Tuning a nanobody against a bacterial hexapeptide repeat protein

The target is a bacterial transferase of the hexapeptide repeat family, and the site is a surface of short strands and loops reaching to the end of its chain.

Target sequence: MTIGKGSAMAPNTSLRNGERISIGDNCHIGERCSLWAGESNGKISIGDFVSLAPNVFITASDYQFKKGLNFRQQAKRDRDVTIGNDVWIGTNVTITAGVTIGDGCIIAAGAVVTKDLSPNSIAGGVPAKKIKERV

The binder is a 120-residue nanobody, numbered sequentially rather than by an antibody scheme.

Starting sequence: QVQLQESGGGLVQAGGSLRLSCAASGSISSLSYLGWYRQAPGKQRELVAAIAEYDFTRYANSVKGRFTISRDNAANTVYLQMNSLKPEDTAVYYCNVVNFLSATEADEYWGQGTQVTVSS

Predicted complex (target, then binder):
């Protein structure tokens, strides 16, 4: 895992496949956050000035479910999660594989982000949707 | 509708202190994101400090240990205490509020800005 200047990670964080996790400068990773990169692919890339409030869960890996196979026979699908610069991520937010969060986003507590958020989005809900664009 | 009014800017000698205030004219939920941003000539606007739910705070690396963000919920006011000021801190400082009304409803407000000038 790479972590930039001025960044801090609270204790009790859960990291998986840390070689595929990068964190930029001046970030803050709150208590009990989980950053679960993929086993072969699926990077987690976090830019500069990103704050994760407590209990944020980010995964760059999930199982694919094909007809006629049990879960042990399913290939994992690893997809990159990319978070830009100047992003605020509220408490208990979940971010799933393949999501890109653009620069300047503010994500409400408890949101479940399953699709990309364009830059400067204020977003919330389950599933998360853009509420308003920042000015 | 919320209006933001910054105050406390001005001219100060290097090493000095200023306290910026941002007063909101309406109700701000406890889940709101409140931030101070600054913009120097020819530069992009940058986050200086933010305070969010449960008084969780964040600071730009360049101001850690010198600046302190706080808020008074009863007065609907956010403060930025700026100590040990440097000429590099010279900028227009903007107050920003993202007011979360529900899981799916939010409003954003920006102040007009207050100039901070730090002379050497």
């Amino acid at each position: 895992m790479t972590i930039g200047k001025g960044s801090a990670m609270a204790p009790n964080t859960s990291l998986r496949n840390g070689e595929r996790i990068s964190i930029g400068d001046n970030c803050h990773i709150g208590e009990r956050c989980s950053l679960w990169a993929g086993e072969s692919n699926g990077k987690i890339s976090i830019g500069d000035f990103v704050s994760l409030a407590p209990n944020v869960f980010i995964t760059a890996s999930d199982y694919q479910f094909k007809k006629g196979l049990n879960f042990r026979q399913q290939a994992k699908r690893d997809r990159d999660v990319t978070i830009g610069n100047d992003v605020w991520i509220g408490t208990n937010v979940t971010i799933t594989a393949g999501v890109t969060i653009g620069d300047g986003c503010i994500i409400a507590a408890g949101a479940v982000v399953t699709k990309d958020l364009s830059p400067n989005s204020i977003a919330g809900g389950v599933p998360a949707k853009k509420i308003k664009e920042r000015v | 509708q919320v209006q933001l009014q910054e105050s406390g800017g001005g001219l100060v000698q290097a090493g000095g202190s200023l306290r910026l205030s941002c007063a909101a004219s309406g109700s701000i939920s406890s889940l709101s994101y409140l931030g101070w941003y600054r913009q120097a000539p020819g530069k992009q606007r940058e986050l200086v400090a933010a305070i969010a739910e449960y008084d969780f705070t964040r600071y730009a690396n360049s101001v850690k240990g010198r600046f302190t963000i706080s808020r008074d919920n009863a007065a609907n006011t956010v403060y930025l205490q700026m100590n040990s000021l440097k000429p590099e801190d010279t900028a227009v400082y903007y107050c920003n509020v993202v007011n979360f009304l529900s899981a799916t409803e939010a409003d954003e407000y920006w102040g007009q800005g207050t100039q901070v000038t730090v002379s050497s």

All structures here are computer models, and every outcome is predicted from them, not measured.

At the start, the binder's CDR1 and CDR2 loops gather around target Trp88, while CDR3 covers target Ile106, Ala108 and Ile122 and reaches Lys132 and Arg134. Each trial makes swaps in the working design, the best binder so far, and is judged against it.

Is the Y33T variant going to bind the target worse? Yes, it is predicted to. In CDR1, Tyr33 lies against target Trp88 and Ile106, whereas threonine reaches only Trp88. Binder Ala50 also comes to touch Trp88, but that apparently cannot replace a ring spanning both residues. Tyr33 stays.

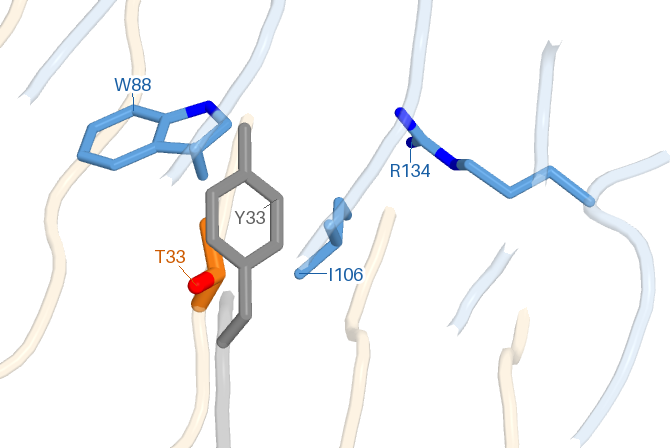
Y33T beside target Trp88, Ile106 and Arg134, with the old side chain gray, the new one orange and the target's residues blue. Throughout, dashed lines are the polar contacts of just the one model drawn; the description keeps to bonds found in a majority of the models.

Would you expect V98L to destabilise the complex? Yes, the models suggest it does. Leucine at this CDR3 position touches target Ile106 and Ile122, just as valine does. Nearby, however, binder Asn96 loses its hydrogen bond to target Arg134, and binder Glu108 stops resting against that arginine. The longer side chain may disturb its neighbours more than new contacts elsewhere can repay, so Val98 remains.

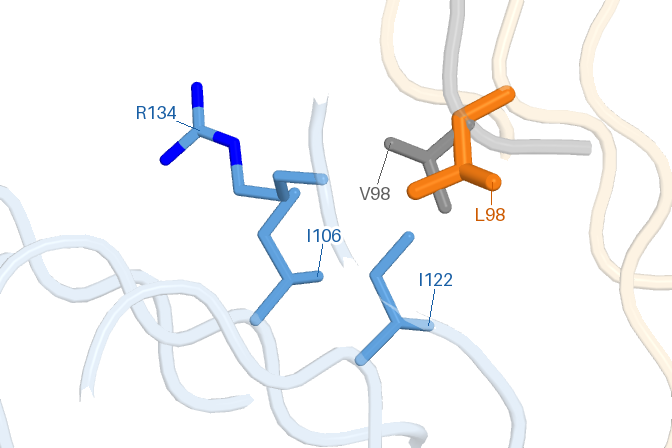
V98L with target Ile106, Ile122 and Arg134.

Suppose F100E and E105K were introduced together into CDR3. What would happen to binding? It is predicted to weaken greatly. Phe100 sits on target Ile106, Ala108 and Ile122, while Glu105 only grazes target Ile131. With both swaps, the binder cannot be placed reliably. A charge on that nonpolar patch is a plausible cause, but this trial cannot separate the swaps. Both are dropped.

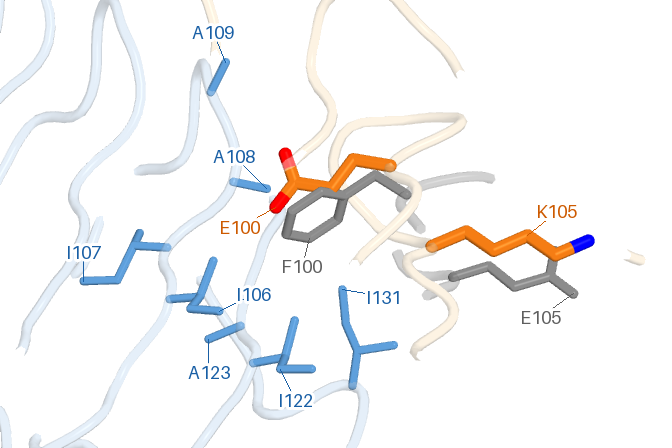
F100E and E105K with target Ile106, Ala108, Ile122, Ile131 and their neighbours.

Is the pair Y33F and Y54G deleterious to binding? No, it is predicted to help. Phe33 keeps the tyrosine's contacts with target Trp88 and Ile106, so the hydroxyl seems dispensable. Position 54, in CDR2, has no lasting contact as either tyrosine or glycine. Elsewhere, binder Ala50 meets Trp88, while binder Arg58 gives up its salt bridge to target Asp86 and trades a hydrogen bond to the backbone of target Phe49 for one to that of Asn26. These mixed changes do not explain the gain, and neither swap can take sole credit. Both enter the working design.

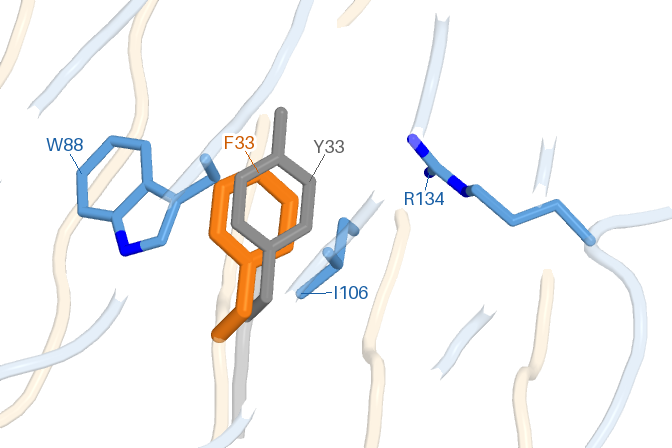
Y33F with target Trp88, Ile106 and Arg134.

Will the T104V variant bind worse? No, about equally, by prediction. In CDR3, Thr104 only brushes target Gly125 and Ile131, and the similarly sized valine brushes Ile131. Trading a hydroxyl for a methyl probably matters little at the rim of the interface. Thr104 stays.

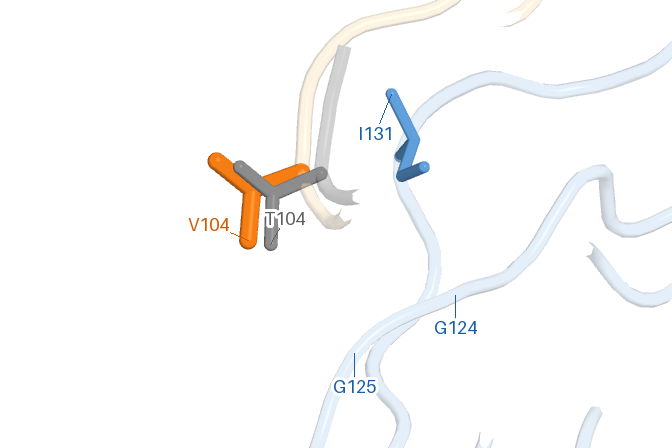
T104V near target Gly124, Gly125 and Ile131.

Would you expect A52F to destabilise the complex? No, the modelled complex is stabilised. Ala52, in CDR2, touches only target Trp88, while phenylalanine extends across Trp88, Ile89, Gly90 and Ile106. The ring appears to fill space that alanine leaves empty. Binder Glu53 also gains a hydrogen bond to the backbone of target Thr91, although binder Phe56 loses touch with target Leu52 and Trp88. Phe52 is carried forward.

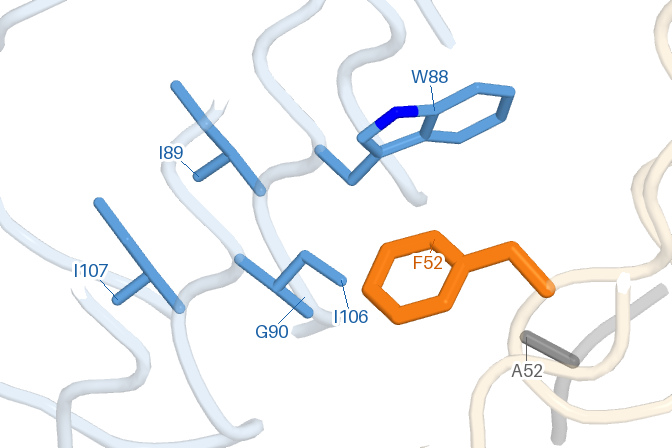
A52F with target Trp88, Ile89, Gly90, Ile106 and Ile107.

What would happen to binding if E108D were introduced? It would be expected to weaken. Glu108, in CDR3, lies along target Arg134, forms a salt bridge with it and hydrogen bonds to the backbone of target Val135. Aspartate keeps the backbone bond and touches target Ile122, but loses Arg134. The charge is unchanged, so the shorter reach is the likely problem. Glu108 remains.

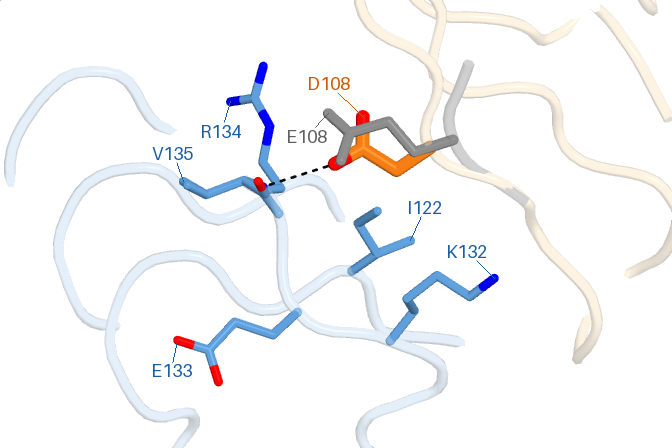
E108D with target Ile122, Arg134, Val135 and their neighbours.

Are F33A and E108S together deleterious? Yes, they are predicted to be severely so. Ala33 loses target Ile106 and scarcely meets Trp88, while Ser108 makes neither the salt bridge to target Arg134 nor the bond to Val135. Binder Phe52 also loses Ile106, and framework Arg45 loses its own hydrogen bond to Val135. Two separate regions seem to loosen at once, though each swap's share is unknown. Neither is kept.

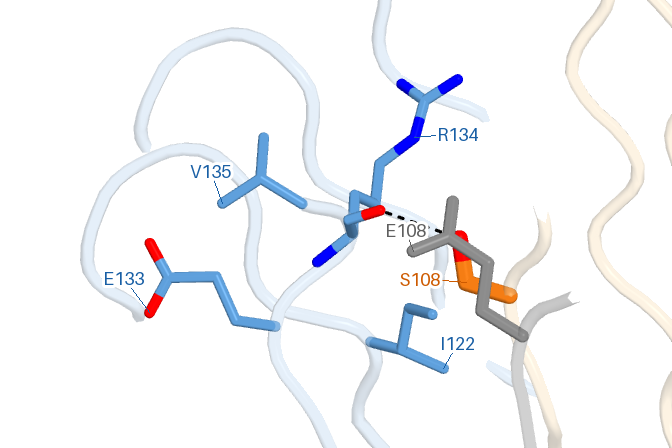
E108S with target Ile122, Glu133, Arg134 and Val135.

Is the F52I variant going to bind worse? Yes, the prediction is for weaker binding. Isoleucine keeps target Trp88 but gives up the ring's contacts with Ile89, Gly90 and Ile106. Being hydrophobic is apparently not enough here, since a shorter, branched side chain covers less of the patch. Phe52 stays.

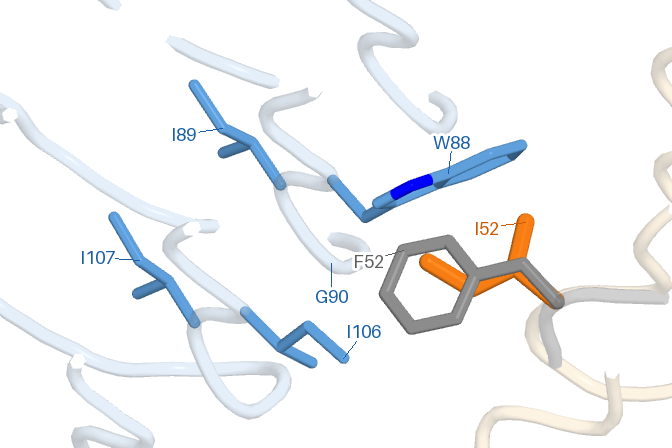
F52I with target Trp88, Ile89, Gly90, Ile106 and Ile107.

Should F56M destabilise the complex? No, it is computed to stabilise it. In the working design, Phe56 of CDR2 touches target Ala53 and Pro54. Methionine leaves Pro54 and settles among target His28, Ser51, Leu52, Ala53 and Trp88. Binder Arg58 also recovers its salt bridge to target Asp86 and hydrogen bonds to the backbones of Phe49 and Val87. A flexible chain may fit beside Phe52 better than another rigid ring does. Met56 joins the working design.

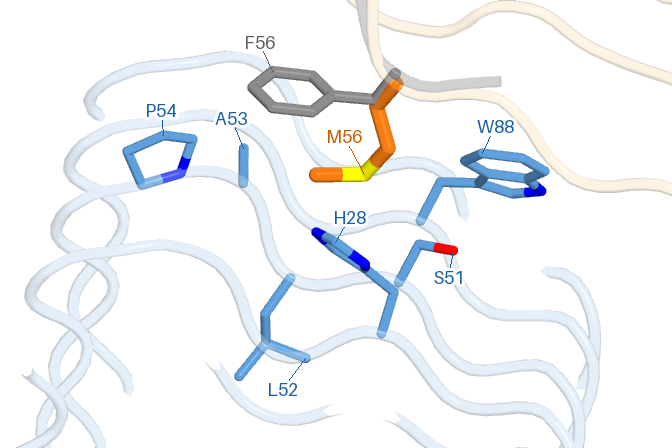
F56M with target His28, Ser51, Leu52, Ala53, Pro54 and Trp88.

Suppose F52H were introduced. What would binding do? It is predicted to fall sharply. Histidine keeps only target Trp88, losing Ile89, Gly90 and Ile106, and binder Arg58 loses its bond to target Val87. Like alanine and isoleucine, histidine covers less than phenylalanine, and its polar nitrogens may also be costly to bury here. Phe52 is retained.

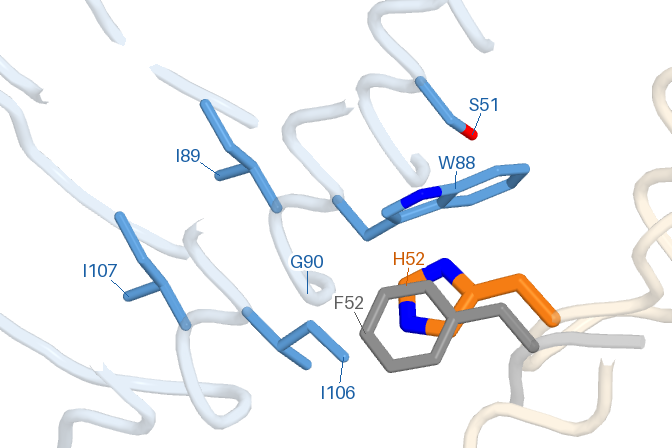
F52H with target Trp88, Ile89, Gly90, Ile106 and nearby residues.

Is F100Y deleterious to binding? Yes, strongly, according to the models. Phe100 nestles against target Ile106, Ala108 and Ile122, but the tyrosine variant has no dependable bound arrangement, so its contacts cannot be read. The only addition is a hydroxyl, which suggests that this spot lacks either room or a partner for it. The swap is dropped.

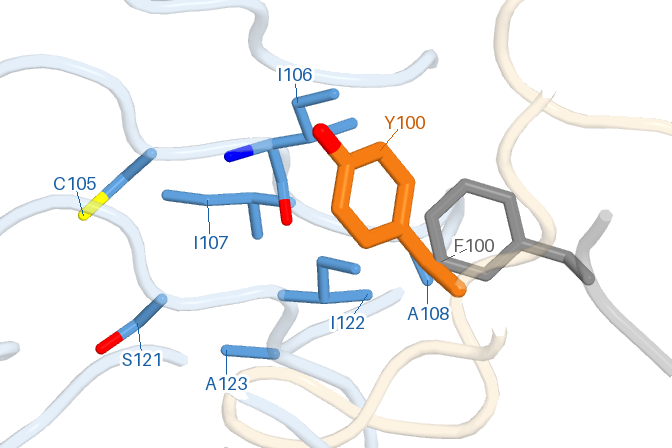
F100Y, overlaid on the earlier design's pose, with target Ile106, Ala108, Ile122 and their neighbours.

Will the F100H variant bind worse? Yes, it is expected to bind far worse. Again the models cannot settle where the binder sits. Histidine is smaller than phenylalanine, so excess bulk cannot explain every result at this position. Glutamate, tyrosine and histidine all bring polar atoms to target Ile106, Ala108 and Ile122, and that is the likelier common cause. Phe100 stays.

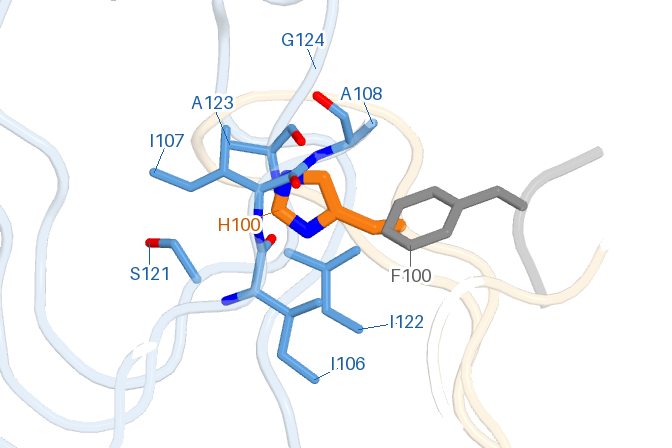
F100H, overlaid on the earlier design's pose, with target Ile106, Ala108, Ile122 and their neighbours.

Would you expect E53D to destabilise the complex? No, predicted stability stays about the same. Glu53, in CDR2, touches target Gly90 and Thr91 and hydrogen bonds to the Thr91 backbone. Aspartate preserves all this, adding a contact with target Ala53 and a bond to the Thr91 side chain. The extras bring no clear gain, and either acid seems to serve. Glu53 remains.

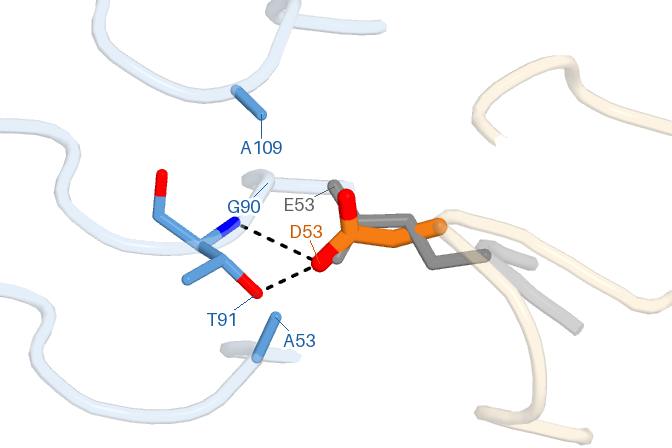
E53D with target Ala53, Gly90, Thr91 and Ala109.

What would Y59F do to binding? Probably very little, the models say. Tyr59, in CDR2, only skims target Phe49, and phenylalanine makes no consistent contact, so there seems little to gain or lose. Tyr59 stays.

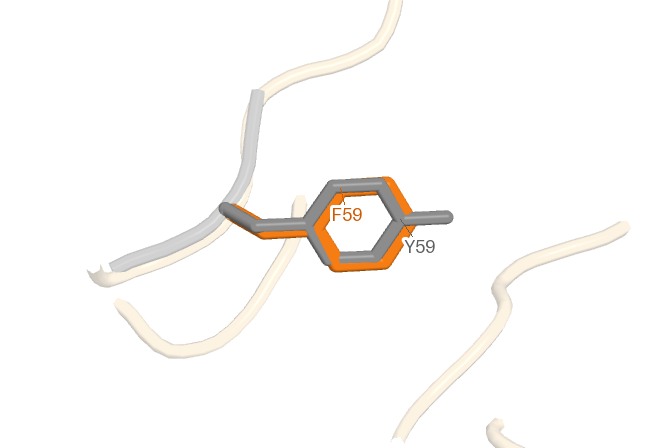
Y59F, with no target residue close enough to draw.

The best design overall carries Y33F, A52F, Y54G and F56M. It is predicted to bind far better than the start, and its interface is modelled with confidence.

Final sequence: QVQLQESGGGLVQAGGSLRLSCAASGSISSLSFLGWYRQAPGKQRELVAAIFEGDMTRYANSVKGRFTISRDNAANTVYLQMNSLKPEDTAVYYCNVVNFLSATEADEYWGQGTQVTVSS

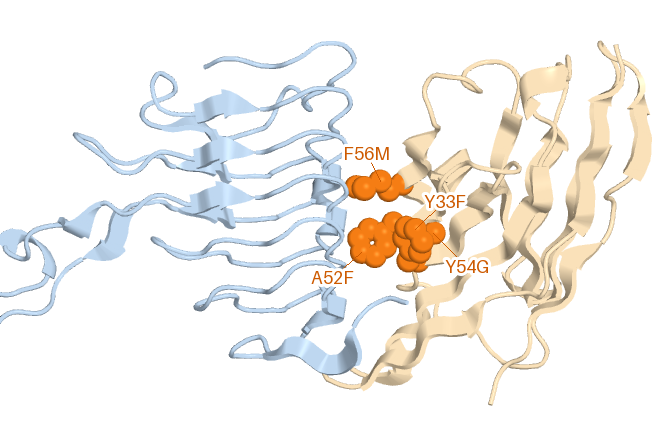
The final complex, with the target pale blue, the binder pale orange and the side chains that differ from the start as orange spheres.

What does this target want from a binder? The predictions favor broad nonpolar cover of target Trp88 and Ile106, supplied by an aromatic ring at binder position 33 and phenylalanine at 52, with a flexible methionine at 56 alongside Trp88. Over the patch of target Ile106, Ala108 and Ile122, they favor phenylalanine at binder position 100 and a compact valine at 98. At target Arg134, they favor an acid with the reach of binder Glu108. Binder Arg58 and Asp107 also form salt bridges, with target Asp86 and Lys132, though no trial swaps either.

The models advise against small side chains at binder position 33, smaller or more polar ones at 52, polar groups at 100, extra length at 98 and a shorter side chain at 108. Binder positions 53, 59 and 104 appear to tolerate the conservative swaps tried, with no clear predicted benefit.